The target is a bacterial ASCH domain-containing protein: MMKFSKEYSKLTKKRFTTIRKNTRRYKPESIYDIITPKQKFRARIISREYITKKDITDFIALYDADCFYKRELIELLEKWYGEHFDDFVLITLERIDE

We start from this antibody Fv, numbered sequentially along each chain: VH: QVQLQESGPGLVKPSETLSLTCTVSGFSVSKYPLHWVRQAPGKGLEWLGVILYIGITDYNTPFTSRLTISVDTSKNQFSLKLSSVTAADTAVYYCARGEEGALDHWGQGTLVTVSS VL: EIVLTQSPDFQSVTPKEKVTITCRASQSVKTYLHWYQQKPDQSPKLLIKHASTLESGIPSRFSGSGSGTDFTLTINSLEAEDAATYYCQQDNSRPWTFGQGTKLEIK

Predicted complex (target, then binder):
């Protein structure tokens, strides 16, 4: 189960991303229930890429988090995980049509 | 090549709405944050606000009740409306593209005069 | 709101001289400080981004330094075409703000 705290613009698309703390969970081909304030649907993990804050681009910040600039997303991650935490995964999911 | 071009009426009466459009070429309005900045004659630069193509905006504090920034991705344009104008709103208005927090490309600016 | 204060407001300079302009922020902006050049009747042009990164196409006589609250724009050998007003701008926190400007004129 993956929860999203708001209706990010990406959640209307067939494929979308999320940045999460690097853990053993998010394996390719795994199916997750996606829970948002307004929706529930299922998605398959297409890919999992190890990233650091340096790998975050303005395009990623726009697409993944509706941020104006990469620094805004980086500041959110630092607020949540601490200024020195830098071990993330960029997960690409594909919505399963039911 | 990247270009931004402001257009709209150069003269607006007090209490009316100032309306400007920025026409963009050489990049898509869906790929960059888009800004408005103004400059009163002989004065410095004042940031007005920013928009993402999905409709998310942020406005400078004095303008939150009067300013609307909008985007039309099909025309590759974004727009500014400033309501209830006074002589203090007389300025050159610039549209600009944001990248990594800097404004890397600017339109040439258009003077809007608020006068009876 | 972060206030940016530039110094000097105005400077009359001789070609070939080294010119420095300062920008002081009312609170830390880290390295999120940018410099613009505006010639008379023209739009601003980005010179330096992120305190010290020279924008593509800008002459190497321009440089920027600083972090936190104190920043400097340097023109190492002034040319006549550098007569302009210079602005700093921060994006550390919204609203984005500009310094009041520094006007350089040629003697």
């Amino acid at each position: 189960m993956m929860k999203f705290s708001k209706e990010y613009s990406k959640l209307t698309k067939k494929r979308f991303t999320t940045i999460r703390k690097n853990t053993r969970r998010y394996k390719p081909e795994s199916i997750y229930d996606i829970i948002t304030p307004k929706q529930k649907f299922r998605a398959r993990i297409i890919s999992r890429e190890y990233i650091t804050k340096k790998d975050i681009t303005d395009f990623i910040a726009l697409y993944d988090a509706d941020c104006f600039y990469k620094r805004e997303l980086i500041e959110l991650l630092e607020k949540w995980y601490g200024e020195h935490f830098d071990d993330f995964v960029l997960i690409t999911l594909e919505r399963i049509d039911e | 090549q990247v270009q931004l071009q402001e257009s709209g009426p150069g003269l607006v009466k007090p209490s009316e709405t100032l309306s400007l459009t920025c026409t963009v070429s050489g990049f898509s309005v869906s790929k960059y944050p888009l800004h408005w900045v103004r400059q009163a004659p002989g004065k410095g630069l004042e940031w007005l606000g920013v928009i993402l193509y999905i409709g998310i905006t942020d406005y400078n504090t004095p303008f939150t009740s009067r300013l609307t920034i909008s985007v039309d991705t099909s025309k590759n344009q974004f727009s500014l409306k400033l309501s209830s104008v006074t002589a203090a709103d007389t300025a050159v208005y610039y549209c600009a593209r944001g990248e990594e927090g800097a404004l890397d490309h600017w339109g040439q600016g258009t003077l809007v005069t608020v006068s009876s | 709101e972060i206030v940016l204060t530039q110094s000097p407001d105005f400077q009359s300079v001789t070609p070939k001289e080294k010119v420095t302009i300062t920008c002081r922020a009312s609170q830390s902006v880290k390295t999120y400080l940018h410099w613009y050049q505006q010639k008379p009747d023209q739009s601003p042009k980005l010179l330096i981004k992120h305190a010290s990164t020279l924008e593509s196409g800008i002459p190497s006589r321009f440089s920027g330094s600083g972090s936190g609250t104190d920043f400097t724009l340097t023109i190492n050998s002034l040319e006549a075409e550098d007569a302009a007003t210079y602005y700093c701008q921060q994006d550390n926190s919204r609203p984005w703000t500009f310094g009041q400007g520094t006007k350089l004129e040629i003697k």

All the structures and outcomes here are computed predictions about the interface, not measurements.

Our first design makes two substitutions, VH E100R and VL D91E. VH Glu100 forms a salt bridge with target Lys70 and a backbone hydrogen bond to target Asp58, while VL Asp91 holds target Arg71 in both of those ways. Under this pair, predicted binding is worse, so the starting sequence remains our reference, the best design so far. The variant has no reliable pose to inspect, but an arginine facing a lysine would plausibly turn attraction into repulsion.

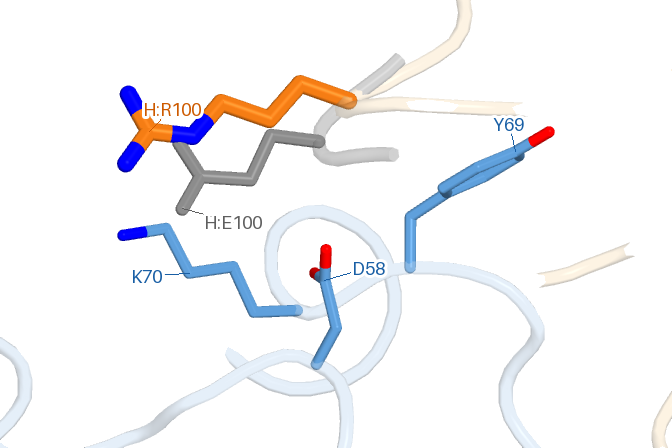
VH E100R, with the old side chain in gray, the new one in orange, and target Asp58, Tyr69 and Lys70 in blue. Here and below, any dashes link polar atoms that lie close in one sampled model; the text follows the consensus of the predictions, so the two can differ.

Next come VH K31F and VL N92K. VH Lys31 only grazes target Phe59 and Leu62, and VL Asn92 hydrogen-bonds through its backbone to target Arg71. With these substitutions, modelled binding comes out stronger, and this becomes the reference. VH Phe31 lightly touches target Leu62 and Tyr63, while VL Lys92 keeps the backbone bond despite bringing a positive charge near the arginine. Perhaps phenylalanine suits that nonpolar patch better than lysine, though we cannot divide the credit.

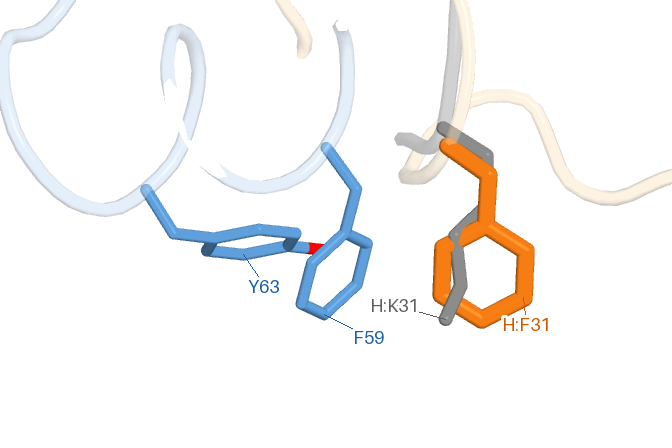
VH K31F beside target Phe59 and Tyr63.

From there we try VH E99R and VH E100Y, neighbors in CDR-H3. VH Glu99 brushes target Asp58 and Tyr69, and VH Glu100 makes its backbone bond to the same aspartate. Predicted binding deteriorates sharply. No dependable pose emerges, so we can only infer that trading two negative charges for a positive one and a ring suits this loop poorly.

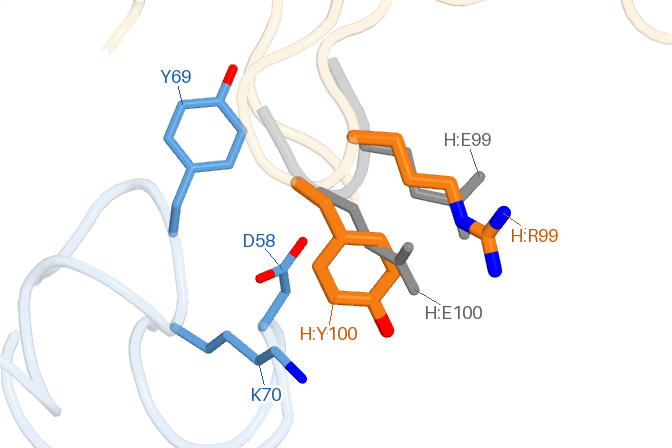
VH E99R and E100Y with target Asp58, Tyr69 and Lys70.

Now take VH F31Y with VL R94W. VH Phe31 sits at the edge of target Leu62 and Tyr63, while VL Arg94 lies against target Phe68 and pairs with target Glu72. Relative to the reference, the pair is predicted to strongly disfavor complex formation. The new contacts are uncertain, but tryptophan cannot form a salt bridge, which makes the lost charge pair a natural suspect.

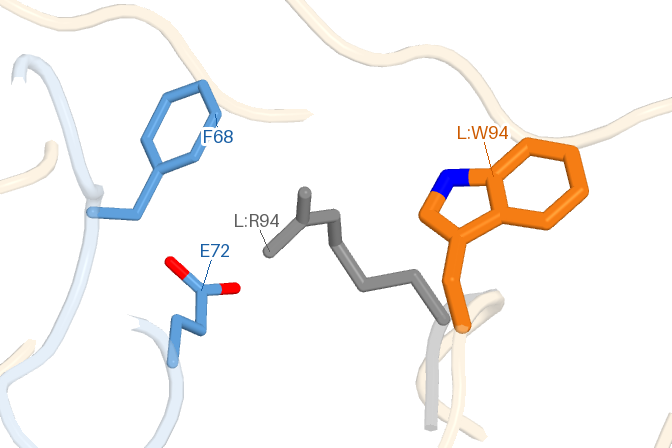
VL R94W, overlaid on the reference pose, with target Phe68 and Glu72.

The next design combines VH P33V and VH I56H. The proline, in CDR-H1, rests against target Phe68 and Tyr69, and the isoleucine, in CDR-H2, against target Asp66 and Phe68. Per the model, binding moves far downward, and the antibody cannot be placed with confidence. Both substitutions reshape the surface around one target ring, so disturbed packing is a reasonable guess.

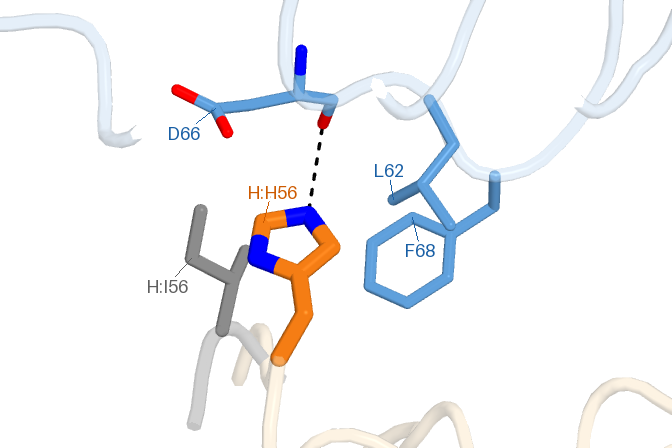
VH I56H near target Leu62, Asp66 and Phe68.

What about VH S30V with VH I56R? VH Ser30 makes a backbone hydrogen bond to target Tyr63, and VH Ile56 again covers target Asp66 and Phe68. Under these substitutions, computed binding is much worse. We have no trustworthy pose to explain why, but putting a positive charge near the aspartate is evidently not enough in this combination.

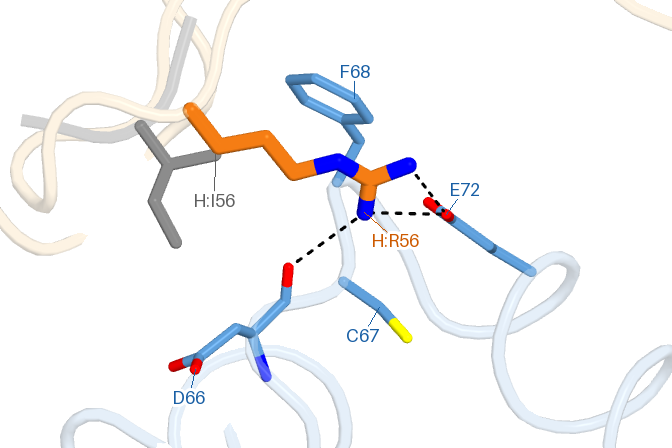
VH I56R with target Asp66, Cys67, Phe68 and Glu72.

We then pair VH I56Y with VH G101I. This replaces the same isoleucine, along with a CDR-H3 glycine that just reaches target Tyr69. Predicted binding comes out far weaker than for the reference, with no settled pose. Both residues grow, so crowding is possible, and the loop may also need the backbone freedom that glycine allows.

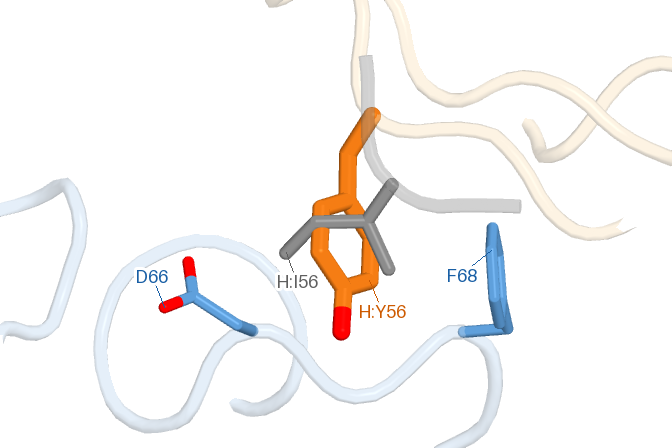
VH I56Y beside target Asp66 and Phe68.

Consider VH F31L together with VL Y32F. VH Phe31 has its light contact with target Leu62 and Tyr63, and VL Tyr32 leans on target Arg71. Modelled binding deteriorates greatly. These are chemically modest changes, a smaller nonpolar side chain and a missing hydroxyl, and without a reliable structure the size of the loss goes unexplained.

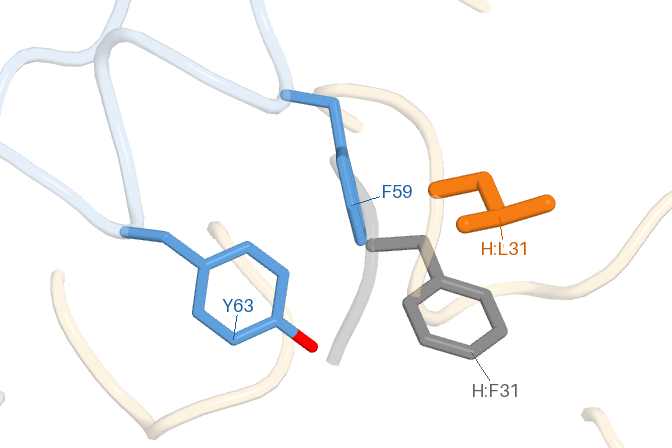
VH F31L with target Phe59 and Tyr63.

Next we make VH S30N and VL D91S. VH Ser30 bonds through its backbone to target Tyr63, and VL Asp91 gives target Arg71 both a backbone bond and a countercharge. In the prediction, this pair seems to heavily disfavor complex formation. The geometry is unresolved, but neutral serine cannot keep the salt bridge, which may account for part of the loss.

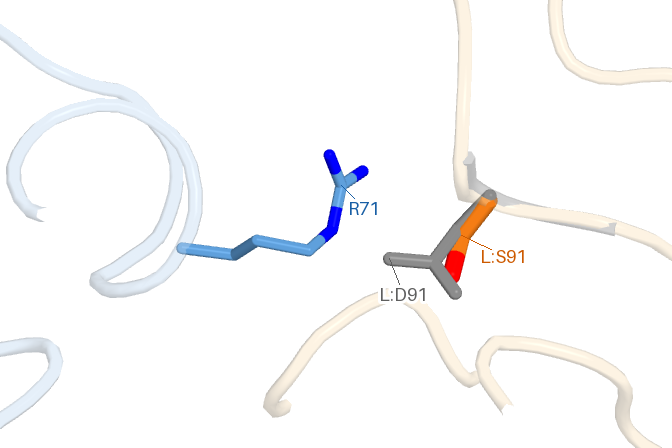
VL D91S, overlaid on the reference pose, with target Arg71.

Now come VH I56K and VH E99Y. VH Ile56 contacts target Asp66 and Phe68, while VH Glu99 skims target Asp58 and Tyr69. Per the model, binding moves upward, and we carry both substitutions into the reference. VH Lys56 still lies against target Phe68 and adds a hydrogen bond to the backbone of target Asp66. VH Tyr99 keeps only the faint contacts of its predecessor.

Lysine's slender, flexible chain may combine packing and hydrogen bonding in a way that histidine, arginine and tyrosine cannot here. Removing a negative charge near target Asp58 could also help. Each substitution at VH 56 comes with a different partner, though, so neither idea is tested alone.

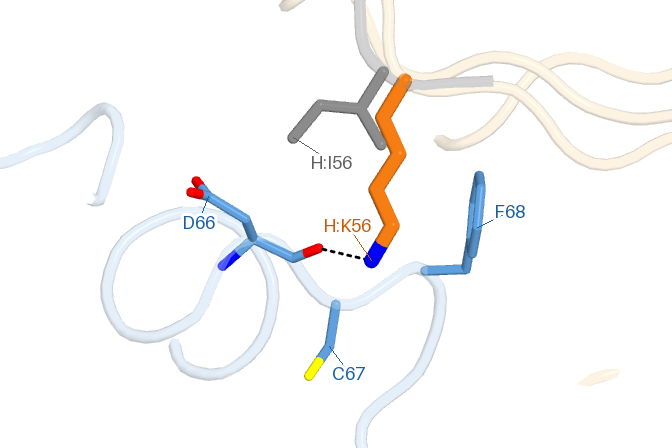
VH I56K with target Asp66, Cys67 and Phe68.

On this reference we try VH Y53F and VL K92N, which restores the starting asparagine. VH Tyr53 rests on target Leu62 and Tyr63, and VL Lys92 has its backbone bond to target Arg71. Under this pair, predicted binding is much worse. Yet both new residues keep those interactions, so the contacts do not tell us why losing the hydroxyl, the charge or both should cost so much.

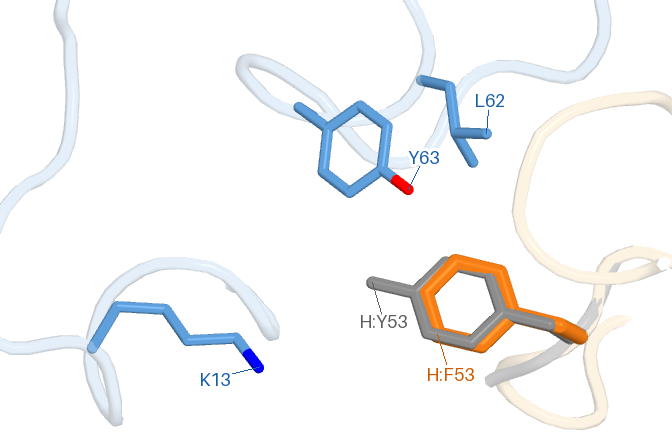
VH Y53F near target Lys13, Leu62 and Tyr63.

Another design brings in VH V50F and VL K92Y. VH Val50 touches target Phe68, and VL Lys92 bonds to target Arg71 as before. With these, computed binding comes out far weaker. VL Tyr92 keeps the backbone bond, and VH Phe50 reaches both target Phe68 and Tyr69. However, VH Asp58 loses contact with target Phe68, and VH Glu100 now sits near the like charge of target Asp58. The added bulk may be pushing the interface out of register.

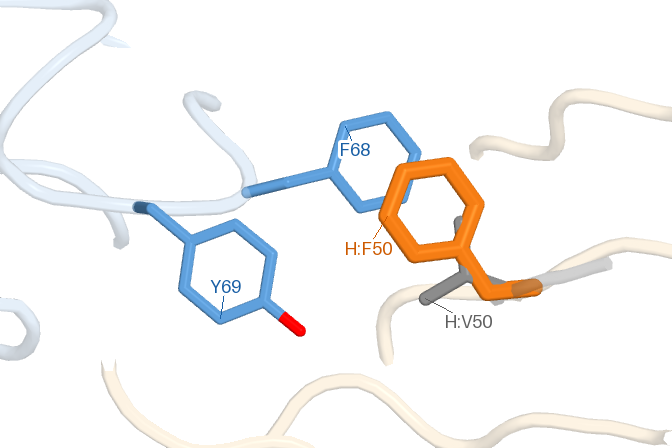
VH V50F beside target Phe68 and Tyr69.

We turn to VH P33L and VH G98Y. The proline sits against target Phe68 and Tyr69, and the glycine makes a glancing contact with that tyrosine. Predicted binding deteriorates steeply, leaving no convincing pose. One reading is that there is too little room for two larger side chains beside these rings.

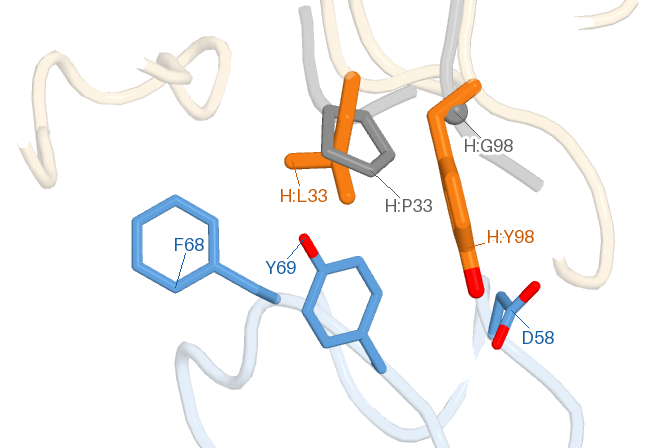
VH P33L and G98Y with target Asp58, Phe68 and Tyr69.

Now we combine VH F31L with VH L52S. In the current reference, VH Phe31 lies against target Phe59 and Tyr63, and VH Leu52 against target Leu62 and Phe68. The pair is predicted to favor complex formation, and it becomes the new reference. Of those contacts, VH Leu31 retains target Phe59 and VH Ser52 retains target Phe68.

Shedding contacts does not itself explain a gain, though smaller side chains may let the loops settle more comfortably. Recall that VH F31L fares badly alongside VL Y32F, which suggests that its partner or the surrounding sequence matters to that loss.

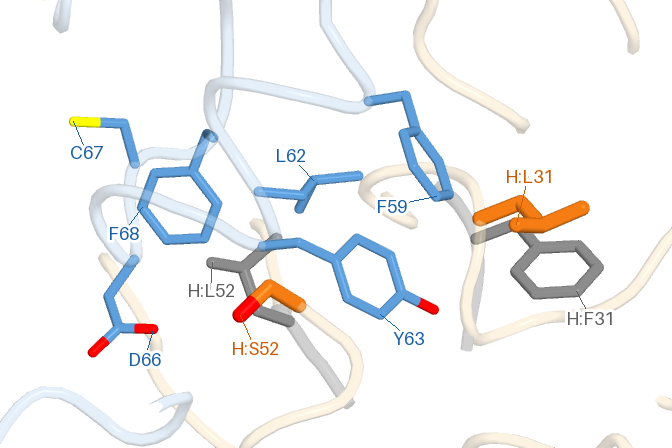
VH F31L and L52S among target Phe59, Leu62, Tyr63, Asp66, Cys67 and Phe68.

From here we test VH P33F and VL D91E, replacing the proline on target Phe68 and Tyr69 and the aspartate paired with target Arg71. Per the model, binding moves a long way downward. VL Glu91 preserves the salt bridge and backbone bond, VH Phe33 adds contacts with target Asp58 and Leu62, and VL Lys30 even gains a salt bridge to target Glu75. But VH Ser30 loses its bond to target Tyr63, and VH Ile54 leaves target Ser9 and Asp66 for Leu62. The larger residues seem to gain their contacts by displacing a better arrangement.

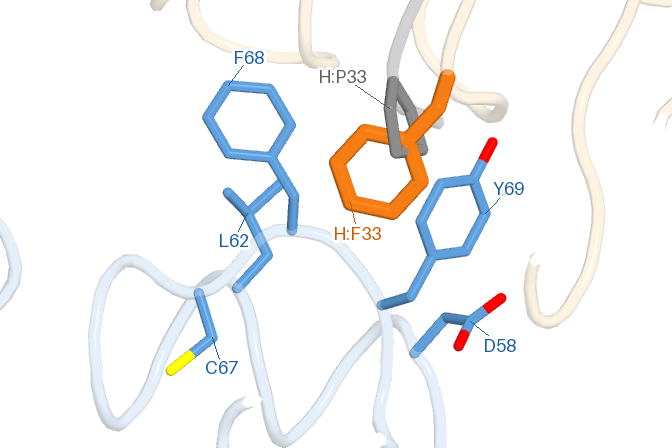
VH P33F with target Asp58, Leu62, Cys67, Phe68 and Tyr69.

Next are VH S30K and VH P33I, both in CDR-H1. The serine supplies the backbone bond to target Tyr63, and the proline meets target Phe68 and Tyr69. Under these substitutions, modelled binding is far worse. VH Ile33 still touches both rings, but VH Lys30 has no lasting contact with the target. Since the lost bond comes from the backbone, either substitution may have altered the loop's shape.

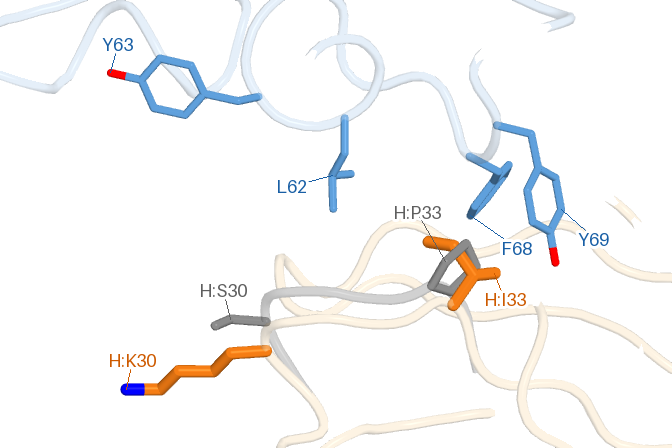
VH S30K and P33I with target Leu62, Tyr63, Phe68 and Tyr69.

Then we pair VH Y53F with VL R94A. The tyrosine lies on target Leu62 and Tyr63, while the arginine spans target Phe68 and Glu72. Predicted binding comes out much weaker than for the reference, with no clear placement of the antibody. Alanine has neither arginine's reach nor its charge, a likely cost, although VH Y53F now appears in two losing designs and may contribute.

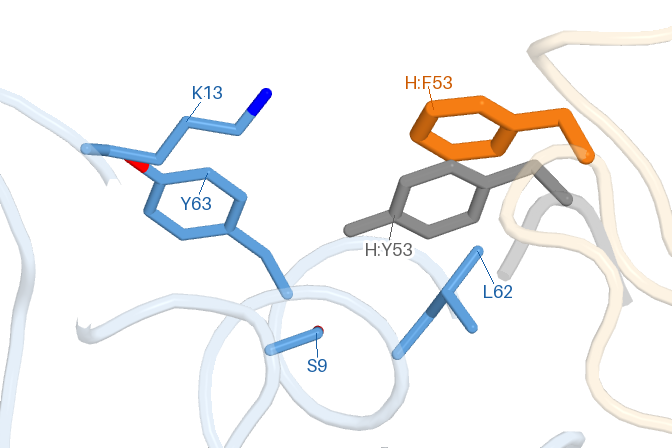
VH Y53F with target Ser9, Lys13, Leu62 and Tyr63.

Take VH Y32N with VH S52T. VH Tyr32 scarcely reaches target Leu62, and VH Ser52 sits against target Phe68. Computed binding deteriorates severely. VH Asn32 keeps the faint contact, and VH Thr52 touches target Leu62 as well as Phe68, so no lost contact explains the result. The tyrosine may support its own loop, or a branched residue may fit poorly at VH 52.

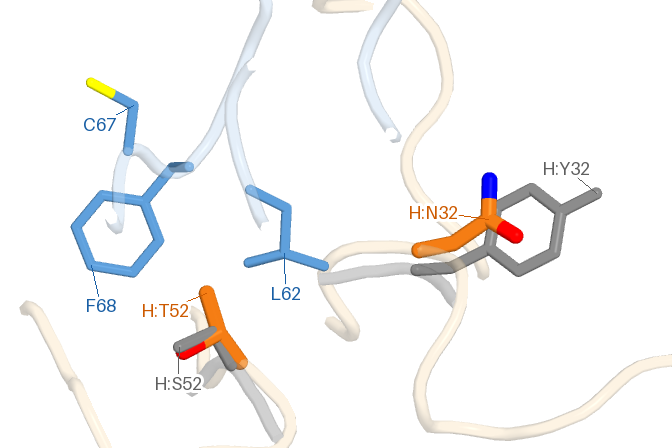
VH Y32N and S52T near target Leu62, Cys67 and Phe68.

The best design overall therefore carries VH K31L, L52S, I56K and E99Y, together with VL N92K. Its interface is modelled with confidence, and its predicted binding is far better than that of the start.

Here is its sequence: VH: QVQLQESGPGLVKPSETLSLTCTVSGFSVSLYPLHWVRQAPGKGLEWLGVISYIGKTDYNTPFTSRLTISVDTSKNQFSLKLSSVTAADTAVYYCARGYEGALDHWGQGTLVTVSS VL: EIVLTQSPDFQSVTPKEKVTITCRASQSVKTYLHWYQQKPDQSPKLLIKHASTLESGIPSRFSGSGSGTDFTLTINSLEAEDAATYYCQQDKSRPWTFGQGTKLEIK

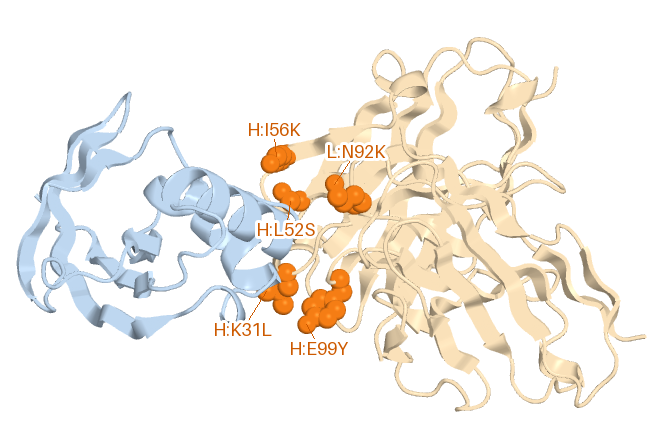
The whole final complex, with the target in pale blue, the antibody in pale orange and the side chains that differ from the start as orange spheres.

So what does this target want? The predictions favor a close fit around its loop residues Phe68 and Tyr69, supplied by VH Pro33, Val50 and Ser52, VL Trp96 and a hydrogen bond from VH His35. At VH 56 they favor a lysine that lies along target Phe68 and bonds to the backbone of target Asp66, beside the nonpolar VH Ile54. On the target helix bearing Asp58, Phe59, Leu62 and Tyr63, they favor nonpolar or aromatic packing from VH Leu31, Tyr53 and Tyr99, with the backbone bond from VH Ser30 intact.

They also favor matched charges: VH Glu100 for target Lys70, VL Asp91 for target Arg71, and VL Arg94 for target Glu72. That target arginine is further held by the ring of VL Tyr32 and the backbone of VL Lys92.

Because the substitutions come in pairs, advice on any single position is an inference. Still, the predictions argue against removing those charge partners, replacing VH Pro33, or adding bulk at VH Val50, Gly98 and Gly101. Here they favor compact residues around the two central target rings, even when larger ones would touch more of the target.